The target is a corrinoid adenosyltransferase from Holdemania, shown here as the sequence used for modelling: MIVTTKTGDQGTTEIQGGRISKADPLIEVLGDLDELSAECLVLASGFSGYRKSMKQIVTQLSAASAMLSGYGEADLGRFIRMLEIEIESNVKAAGEFRFHYPFDNPESAALNRLRAISRRVERHWWKLQETRKTDPSLGVYLNRISDYFYALQIQSAAGSEI

The binder is a 74-residue helical miniprotein, and this is its starting sequence: DALDRIEDELDPEEREIVRIMREVAGDDEELRELIDELIEEYGFDGEFFFLFEKLVKNGYSREEIKELLRRLRE

This is the structural model for those sequences.
């Protein structure tokens, strides 16, 4: 197995259609999606109740990354519809809730971090749109992802099962 | 139906979700058709199984679940 390939040493990396600069806003968003996936796995490794849901999110993020880099297609509409129903269900399960910082709930704190990261990914995606046209449904999906983590956060803070 | 085709491939947790789907659907023909269509679209390892269980656990009624599944199908 070769871990160090050195193909990126010249400040470029590969996508469908050739190589581009590592400073390209598209690479920023792809890196963001990779980071978000990694943080989902951190949550799932620390709190086993999230394993199934985080595997689903990571799968969706992988499909979105493949679509952005030109290596695949994704039905983002399907992901968006699923997330919308999930969000509604989690909010219903939380009942009445008022925002407060989750100093005494590490699960909620981890979800809040994921929400903040996903909001950064969305901002970088909008920055990318200034220089590249990409499927606008990805912007909707990223917006729903931050809402999804918020809904999980308030449900976990209310003590409801996820 | 789609549930019959996949049952042997399911783990114990997934089989329990299938049992729940059948109980909730009962004789409701529309709900059975919605479940079949969504399993075909999302697969038995997919997000739909987890979603259905969550809706039931969170106290959604049969009629509420039907409406949500109609939205999911669009």
């Amino acid at each position: 197995m070769i871990v160090t390939t050195k193909t990126g040493d010249q400040g470029t990396t590969e996508i469908q259609g050739g190589r581009i600069s590592k400073a390209d806003p598209l690479i920023e968003v792809l890196g963001d999606l990779d980071e978000l996936s990694a943080e989902c796995l951190v949550l799932a490794s620390g709190f086993s109740g999230y394993r199934k849901s985080m595997k689903q999110i990571v799968t969706q993020l992988s499909a979105a990354s493949a679509m952005l880099s030109g290596y695949g297609e994704a039905d983002l509409g399907r992901f968006i519809r699923m997330l919308e129903i999930e969000i509604e269900s989690n909010v219903k399960a939380a009942g009445e809730f008022r925002f407060h910082y989750p100093f005494d709930n590490p699960e909620s704190a981890a979800l809040n971090r994921l929400r903040a990261i996903s909001r950064r990914v969305e901002r970088h995606w909008w920055k990318l749109q200034e220089t590249r046209k990409t499927d606008p449904s990805l912007g909707v999906y990223l917006n729903r992802i931050s809402d999804y983590f918020y809904a999980l956060q308030i449900q976990s803070a209310a003590g409801s099962e996820i | 139906d789609a549930l019959d085709r996949i049952e042997d491939e399911l783990d114990p947790e997934e089989r329990e979700i299938v049992r729940i789907m059948r109980e909730v659907a009962g004789d409701d023909e529309e709900l059975r058709e919605l479940i079949d269509e969504l399993i075909e679209e999302y697969g038995f390892d997919g997000e739909f199984f987890f979603l259905f269980e969550k809706l039931v656990k969170n106290g959604y009624s049969r009629e509420e679940i039907k409406e949500l599944l109609r939205r999911l199908r669009e």

The binder sits against helices of the target. Met82 and Ile85 offer a greasy strip, and charged residues surround it: Lys52, Arg78, Arg81 and Lys92 are positive, Glu86 and Glu88 negative. Ser89, Asn90 and Gln155 add a polar corner. The structures and the binding outcomes here are all computed from predicted models; nothing has been measured. Each step makes one or more replacements in the current lead, which changes only when a variant ranks above it. Before reading each outcome, try to guess it from the chemistry.

The first step combines E47N, N58L and L72W. Together they are predicted to be strongly deleterious, so the starting design remains the current lead. In that lead, Glu47 on helix 4 touches target Gln56 and Met82, Asn58 hydrogen-bonds to Ser89, and Leu72 on helix 5 lies against Arg81, Met82 and Ile85. The model of the variant doesn't settle into a reliable arrangement, so its new contacts are unknown. One likely factor is that leucine at 58 cannot hydrogen-bond to Ser89 through its side chain.

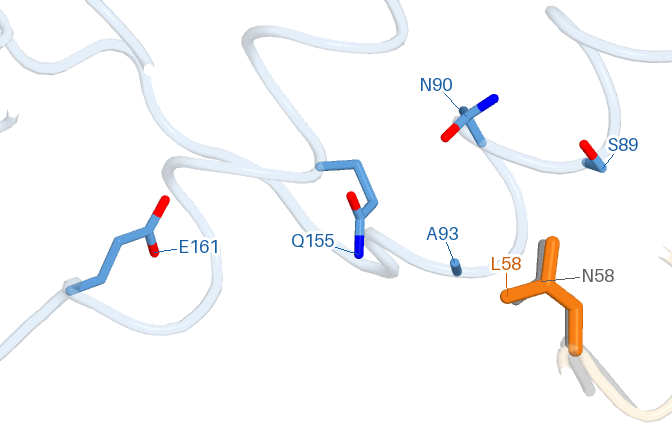
Binder replacement N58L, with the old side chain in gray, the new one in orange and target residues Ser89, Asn90, Ala93, Gln155 and Glu161 in blue. In every panel, a dashed line is a polar contact in that particular model; only those that persist from model to model count as bonds in the text.

Next come L55T and L72T. The pair brings a large predicted loss, and the lead is unchanged. Leu55 on helix 4 rests on target Ile85, while Leu72 covers Met82 and Ile85. No dependable pose emerges for the variant. Threonine is smaller and more polar than leucine, which probably suits this greasy strip less well, though the two positions can't be separated.

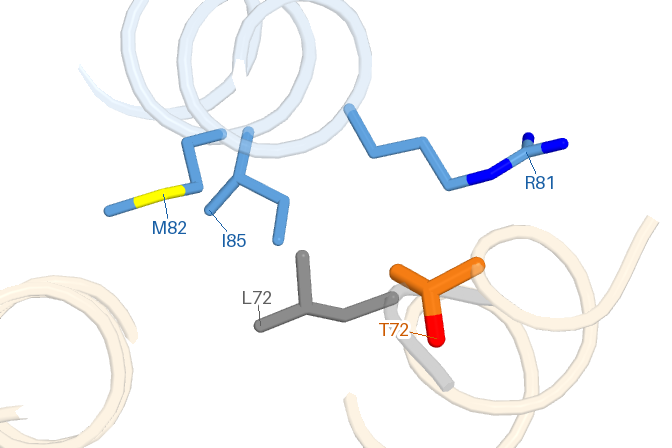
Binder replacement L72T near target residues Arg81, Met82 and Ile85.

The following step pairs L51Q with R71A. It ranks far lower than the current lead, which stays in place. Leu51 on helix 4 nestles against target Met82, Ile85 and Glu86; Arg71 on helix 5 forms a salt bridge with Glu88. The predicted complex is again too uncertain to read. Glutamine puts a polar group among greasy neighbors and alanine removes a charge, so either change could plausibly contribute.

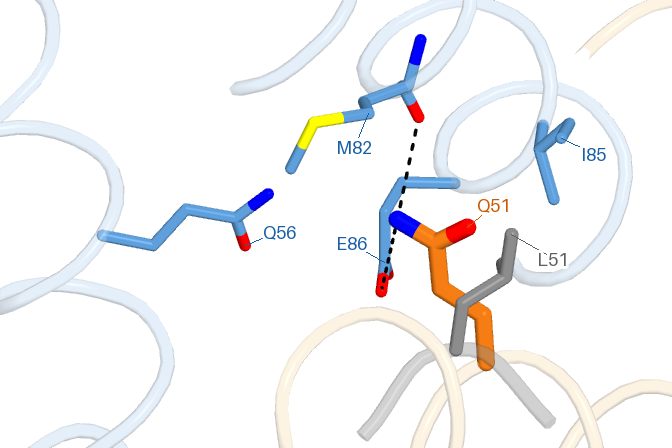
Binder replacement L51Q near target residues Gln56, Met82, Ile85 and Glu86.

Now Y60N is made together with E74Q. This step gives a clear predicted gain, and both replacements carry forward. Tyr60, in a loop, hydrogen-bonds to the backbone of target Glu88 and Ser89 and leans on Ser89 and Lys92. Asn60 keeps just a hydrogen bond to Ser89. Residue 74, near the end of the chain, has only slight contact with Arg81 either way. Nearby, Lys54 gains a hydrogen bond to Gln155 and Asn58 one to Asn90. These may help, but the contacts don't fully explain the gain.

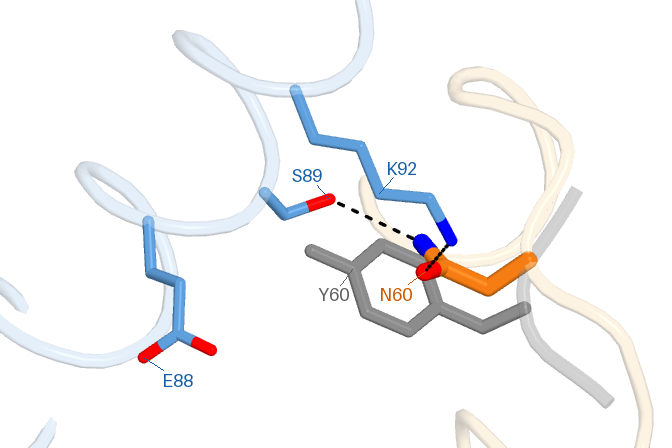
Binder replacement Y60N near target residues Glu88, Ser89 and Lys92.

From this new lead, the next step makes K54I, N58H and R71H. The trio is predicted to be severely damaging, and the lead holds. Lys54 touches target Glu86 and Ile162 and hydrogen-bonds to Gln155; Ile54 retains only a faint contact with Glu86. His58 still bonds to Ser89 but loses Asn90 and Gln155 as partners. His71 gives up the salt bridge with Glu88 for a hydrogen bond to Glu84. The likely cost is lost polar and charged pairing, spread over three positions.

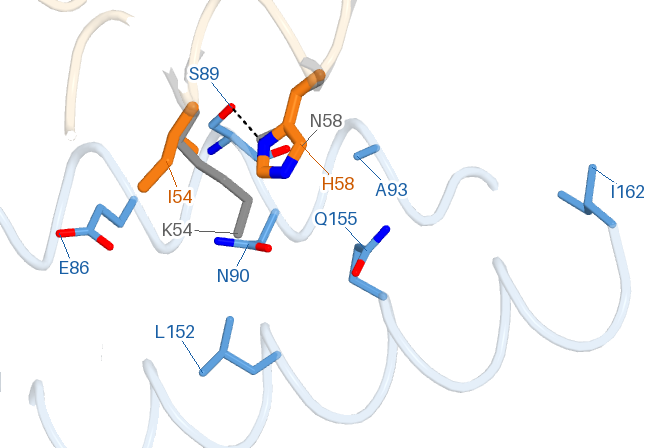
Binder replacements N58H and K54I near target residues Glu86, Ser89, Asn90, Ala93, Leu152, Gln155 and Ile162.

F50G, L68N and Q74D follow. They produce a predicted loss, a plain one rather than a large one, and are not kept. Phe50 on helix 4 lies on target Lys52 and Gln56, whereas Gly50 has almost nothing to offer them. Asn68 on helix 5 still reaches Ile85, and Asp74 loses the weak touch on Arg81. The missing bulk at 50 is a reasonable suspect, since glycine has no side chain to cover the surface.

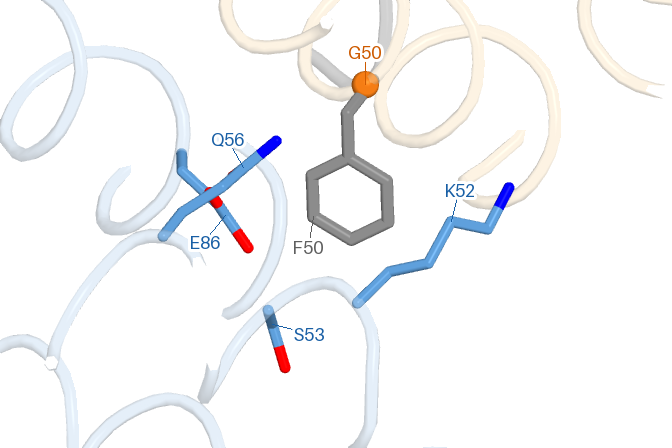
Binder replacement F50G near target residues Lys52, Ser53, Gln56 and Glu86.

The next set is E13S, E53D and E64L. It ranks far below the current lead, which continues. Glu13 on helix 2 and Glu53 on helix 4 both form salt bridges with target Lys52; neither Ser13 nor Asp53 keeps a steady contact. On helix 5, Glu64 pairs with Lys92, and Leu64 still covers that lysine but without the opposite charge. Losing several acids that face lysines probably hurts, though no single one can be blamed.

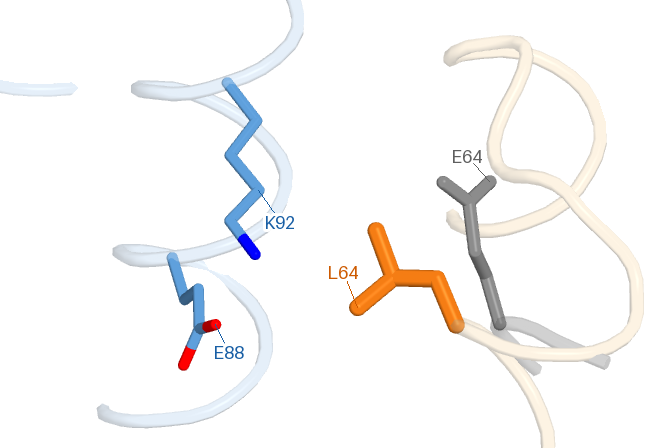
Binder replacement E64L near target residues Glu88 and Lys92.

F48Y, K54Q and L55N are then combined. The predicted loss is large, and none is carried forward. Phe48 on helix 4 only grazes target Met82, Lys54 contacts Glu86, Ile162 and Gln155, and Leu55 sits on Ile85. The variant's pose is too unsure to show what replaces these contacts. Glutamine lacks lysine's charge beside Glu86, and asparagine is a poor greasy partner for Ile85; both are plausible contributors.

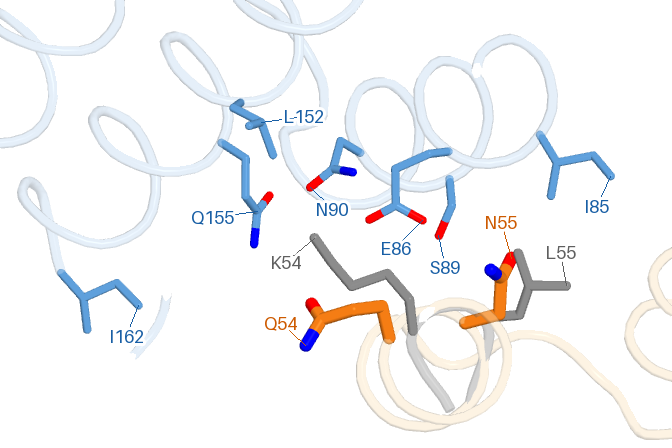
Binder replacements K54Q and L55N near target residues Ile85, Glu86, Ser89, Asn90, Leu152, Gln155 and Ile162.

Another helix 4 step brings E47D, L51D and L55Q. It is predicted to be highly deleterious, leaving the lead as it was. Glu47 now forms a salt bridge with target Arg78 and touches Met82; Leu51 and Leu55 cover the greasy strip. The model finds no trustworthy placement for the variant. Asp47 preserves the negative charge, so suspicion falls more naturally on the polar residues at 51 and 55, although this step cannot prove it.

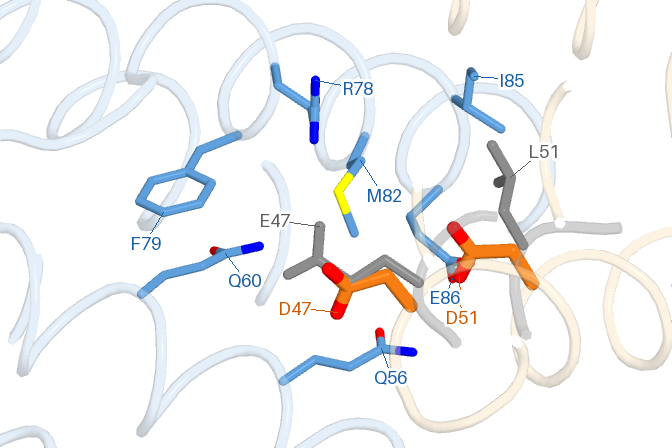
Binder replacements E47D and L51D near target residues Gln56, Gln60, Arg78, Phe79, Met82, Ile85 and Glu86.

Y42E, N60R and R71E come next. Together they carry a severe predicted penalty, and the lead survives. Tyr42 on helix 3 lies over target Arg78 and Met82, with a hydrogen bond to Arg81 and another from its backbone to Arg78. Asn60 bonds to Ser89, and Arg71 pairs with Glu88. The new contacts can't be read with confidence. Glu71 would place a negative charge near negative Glu88, a likely source of repulsion.

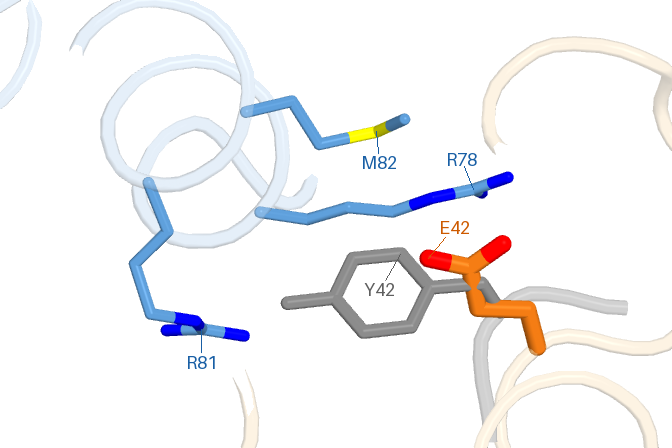
Binder replacement Y42E laid onto the earlier design's pose, near target residues Arg78, Arg81 and Met82.

The next trio is D45Q, F50Y and N58T. It ranks much lower, so the lead doesn't change. Asp45, in a loop, has a salt bridge with target Arg78 that Gln45 cannot form. Tyr50 covers Lys52 and Gln56 just as Phe50 does. Thr58 retains Ser89 and Ala93 but drops its hydrogen bonds to Asn90 and Gln155. The lost charge pair and polar bonds may explain the fall; the contacts at 50 offer no reason for it.

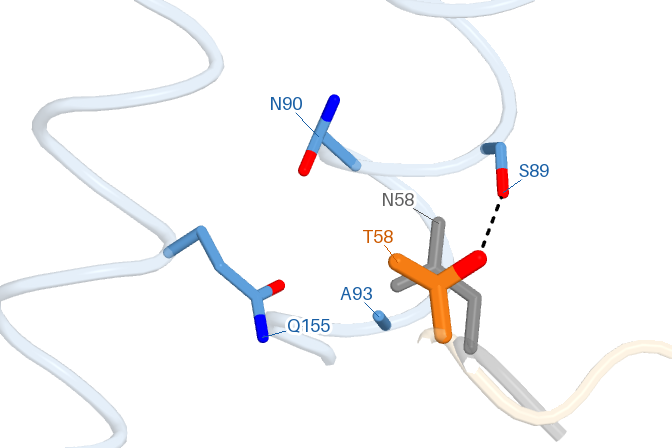
Binder replacement N58T near target residues Ser89, Asn90, Ala93 and Gln155.

E47D returns, now with L55F and N60Q. The set is predicted to be neutral, and because it doesn't outrank the lead, Glu47, Leu55 and Asn60 stay. Asp47 keeps the salt bridge with target Arg78 and the contact with Met82. Phe55 remains on Ile85 and reaches Ser89, while Gln60 still hydrogen-bonds to Ser89. Each newcomer resembles the old residue in charge, greasiness or polarity, which may be why the balance barely moves.

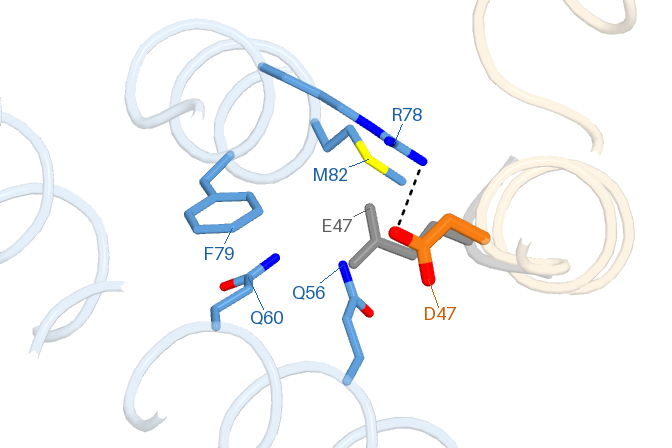
Binder replacement E47D near target residues Gln56, Gln60, Arg78, Phe79 and Met82.

F50Y also returns, alongside E67R and R71K. This combination is predicted to be advantageous, and all three enter the current lead. Tyr50 covers target Lys52, Ser53, Gln56 and Glu86, and adds a hydrogen bond to Glu86. On helix 5, Glu67 has no steady partner, but Arg67 forms a salt bridge with Glu88. Lys71 preserves the salt bridge that Arg71 made there. Extra positive charge near Glu88 is a sensible explanation, with Tyr50 possibly sharing the credit.

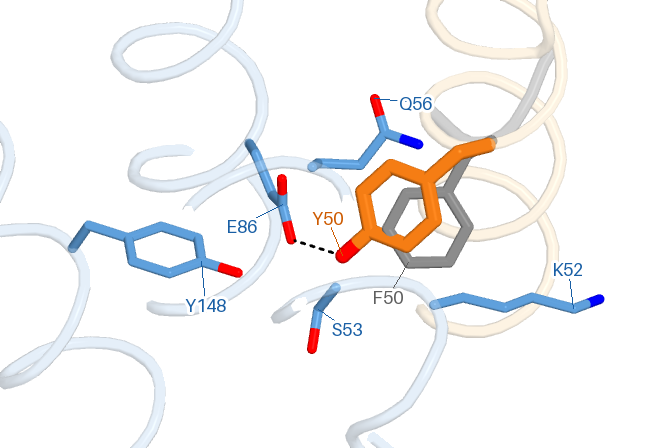
Binder replacement F50Y near target residues Lys52, Ser53, Gln56, Glu86 and Tyr148.

The next step joins L38N to E47D. It ranks higher than the current lead, and both are adopted. Leu38 on helix 3 has no steady target contact, whereas Asn38 hydrogen-bonds to target Arg78. Asp47 again holds the salt bridge with Arg78 and the touch on Met82. Some other contacts disappear, including Tyr42 with Met82. A polar side chain near Arg78 plausibly helps, but the pair is not split.

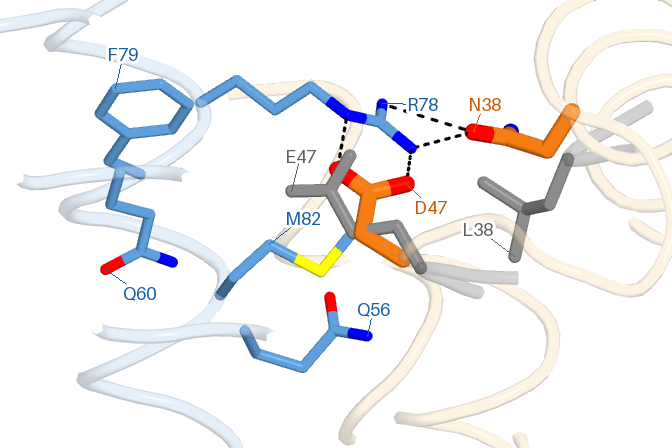
Binder replacements E47D and L38N near target residues Gln56, Gln60, Arg78, Phe79 and Met82.

K54S and L72I are introduced together. The result is a predicted loss of ordinary size, and the lead keeps Lys54 and Leu72. Ser54 hydrogen-bonds to target Glu86 but has no positive charge to set against it. Ile72 keeps its backbone hydrogen bond to Arg81 and its place on Ile85, yet loses Met82. Elsewhere, Asp47 loses its salt bridge with Arg78. Reduced charge pairing and greasy cover may both matter.

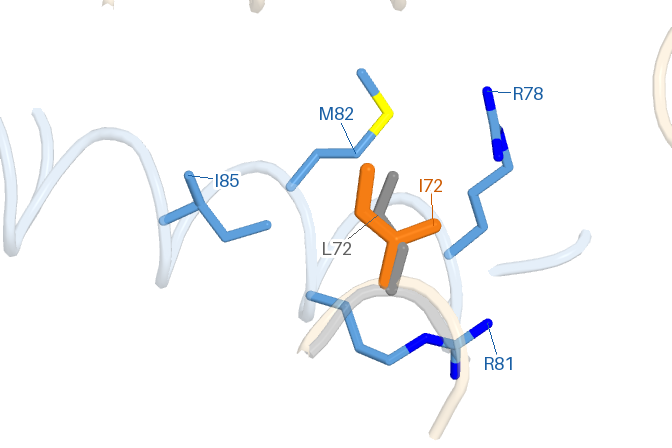
Binder replacement L72I near target residues Arg78, Arg81, Met82 and Ile85.

L51H is next, paired with L72F. These are predicted to be badly damaging, and the lead stands. Leu51 and Leu72 both cover target Met82 and Ile85, and the variant's model gives no firm view of what follows. Histidine is more polar than leucine, a probable drawback at 51. Phenylalanine is still greasy, so any problem at 72 might lie in its size or shape.

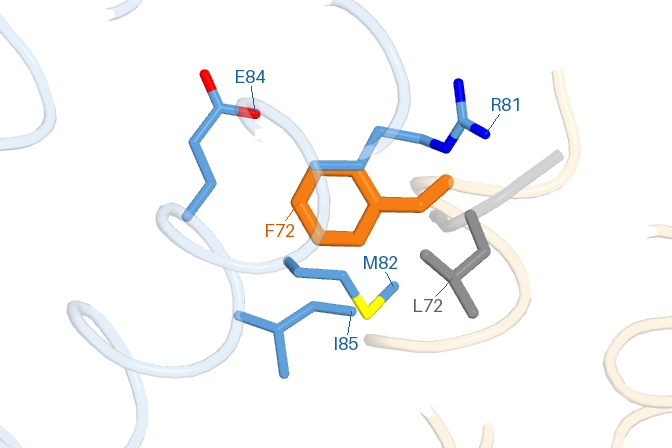
Binder replacement L72F near target residues Arg81, Met82, Glu84 and Ile85.

The same two positions change again, to L51Q and L72K. A large predicted loss results, and the leucines remain. Glutamine at 51 and lysine at 72 would face target Met82 and Ile85, though the modelled placement is too doubtful for details. Swapping two greasy side chains for a polar and a charged one likely weakens the fit to the strip.

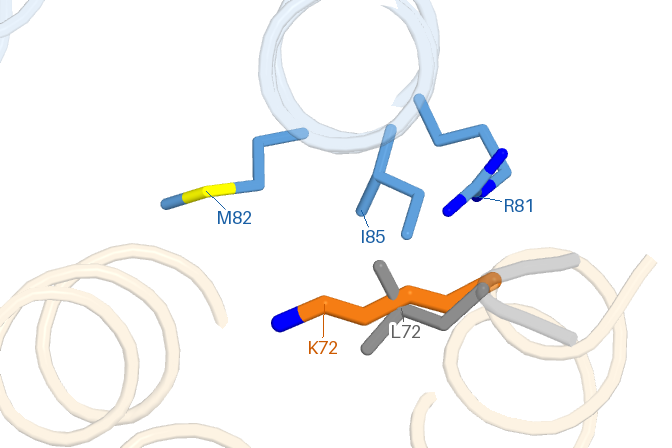
Binder replacement L72K near target residues Arg81, Met82 and Ile85.

D47F, E53R and K71W make up the next step. It ranks far lower, and the lead is retained. Phe47 touches target Gln56 and Met82, and its backbone bonds to Gln56, but the salt bridge with Arg78 is gone. Arg53 brings positive charge close to positive Lys52, where Glu53 made a salt bridge. Trp71 loses the pairing with Glu88. Three lost charge pairs offer a likely joint explanation.

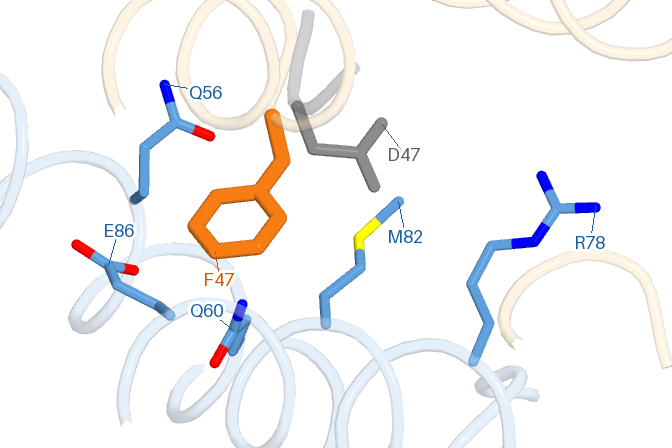
Binder replacement D47F near target residues Gln56, Gln60, Arg78, Met82 and Glu86.

Then come I6V, L31I and R73D, on helices 1, 3 and 5. They are predicted to be beneficial, and all three join the lead. None of these positions has a steady target contact before or after, so the interface doesn't explain the gain. An effect on the binder's own fold is possible but not shown.

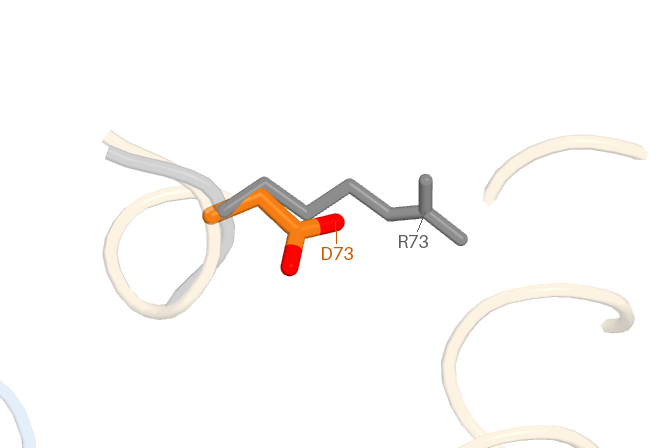
Binder replacement R73D, with no target residue close enough to be drawn.

This lead is the overall best, and it ranks far above the starting design in the predictions. Its sequence is: DALDRVEDELDPEEREIVRIMREVAGDDEEIRELIDENIEEYGFDGDFFYLFEKLVKNGNSREEIKRLLRKLDQ

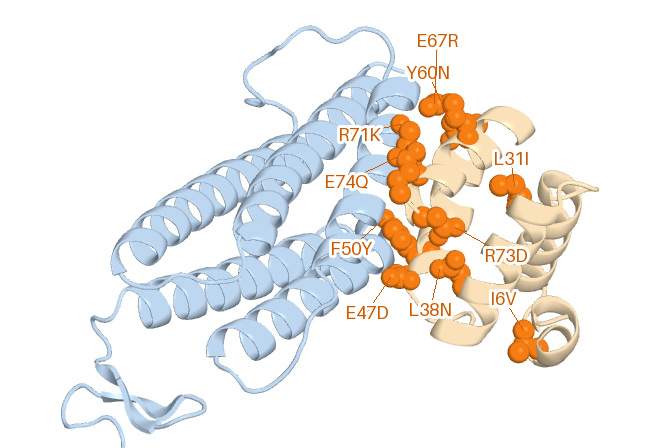
The whole final complex, with the target in pale blue, the binder in pale orange and the side chains that differ from the start as orange spheres.

What does this target want from a binder? The predictions favor a greasy core framed by well-matched charges. Leu51, Leu55 and Leu72 cover target Met82 and Ile85. Polar replacements at these positions always accompany large losses, though never alone. Position 55 may accept phenylalanine, which appears in a neutral set; at 72, even greasy alternatives come with losses, so leucine is the safer choice.

Around that core, charge should oppose charge. An acid at 47 suits Arg78, with aspartate or glutamate both workable, and glutamates at 53 and 64 suit Lys52 and Lys92. A positive residue at 71, joined by Arg67, suits Glu88, while Lys54 fits beside Glu86. Avoid neutral or like-charged substitutes there, remembering that most were tested in company.

At the polar corner, Asn58 is favored over leucine, histidine and threonine, and a modest amide side chain at 60 serves Ser89. Asn38 adds a polar partner for Arg78. Keep an aromatic residue at 50, where tyrosine appears in both a winning and a losing set, and keep Tyr42, with only one combined test behind it. Finally, leave room for changes away from the interface: the predictions can favor them even when no contact says why.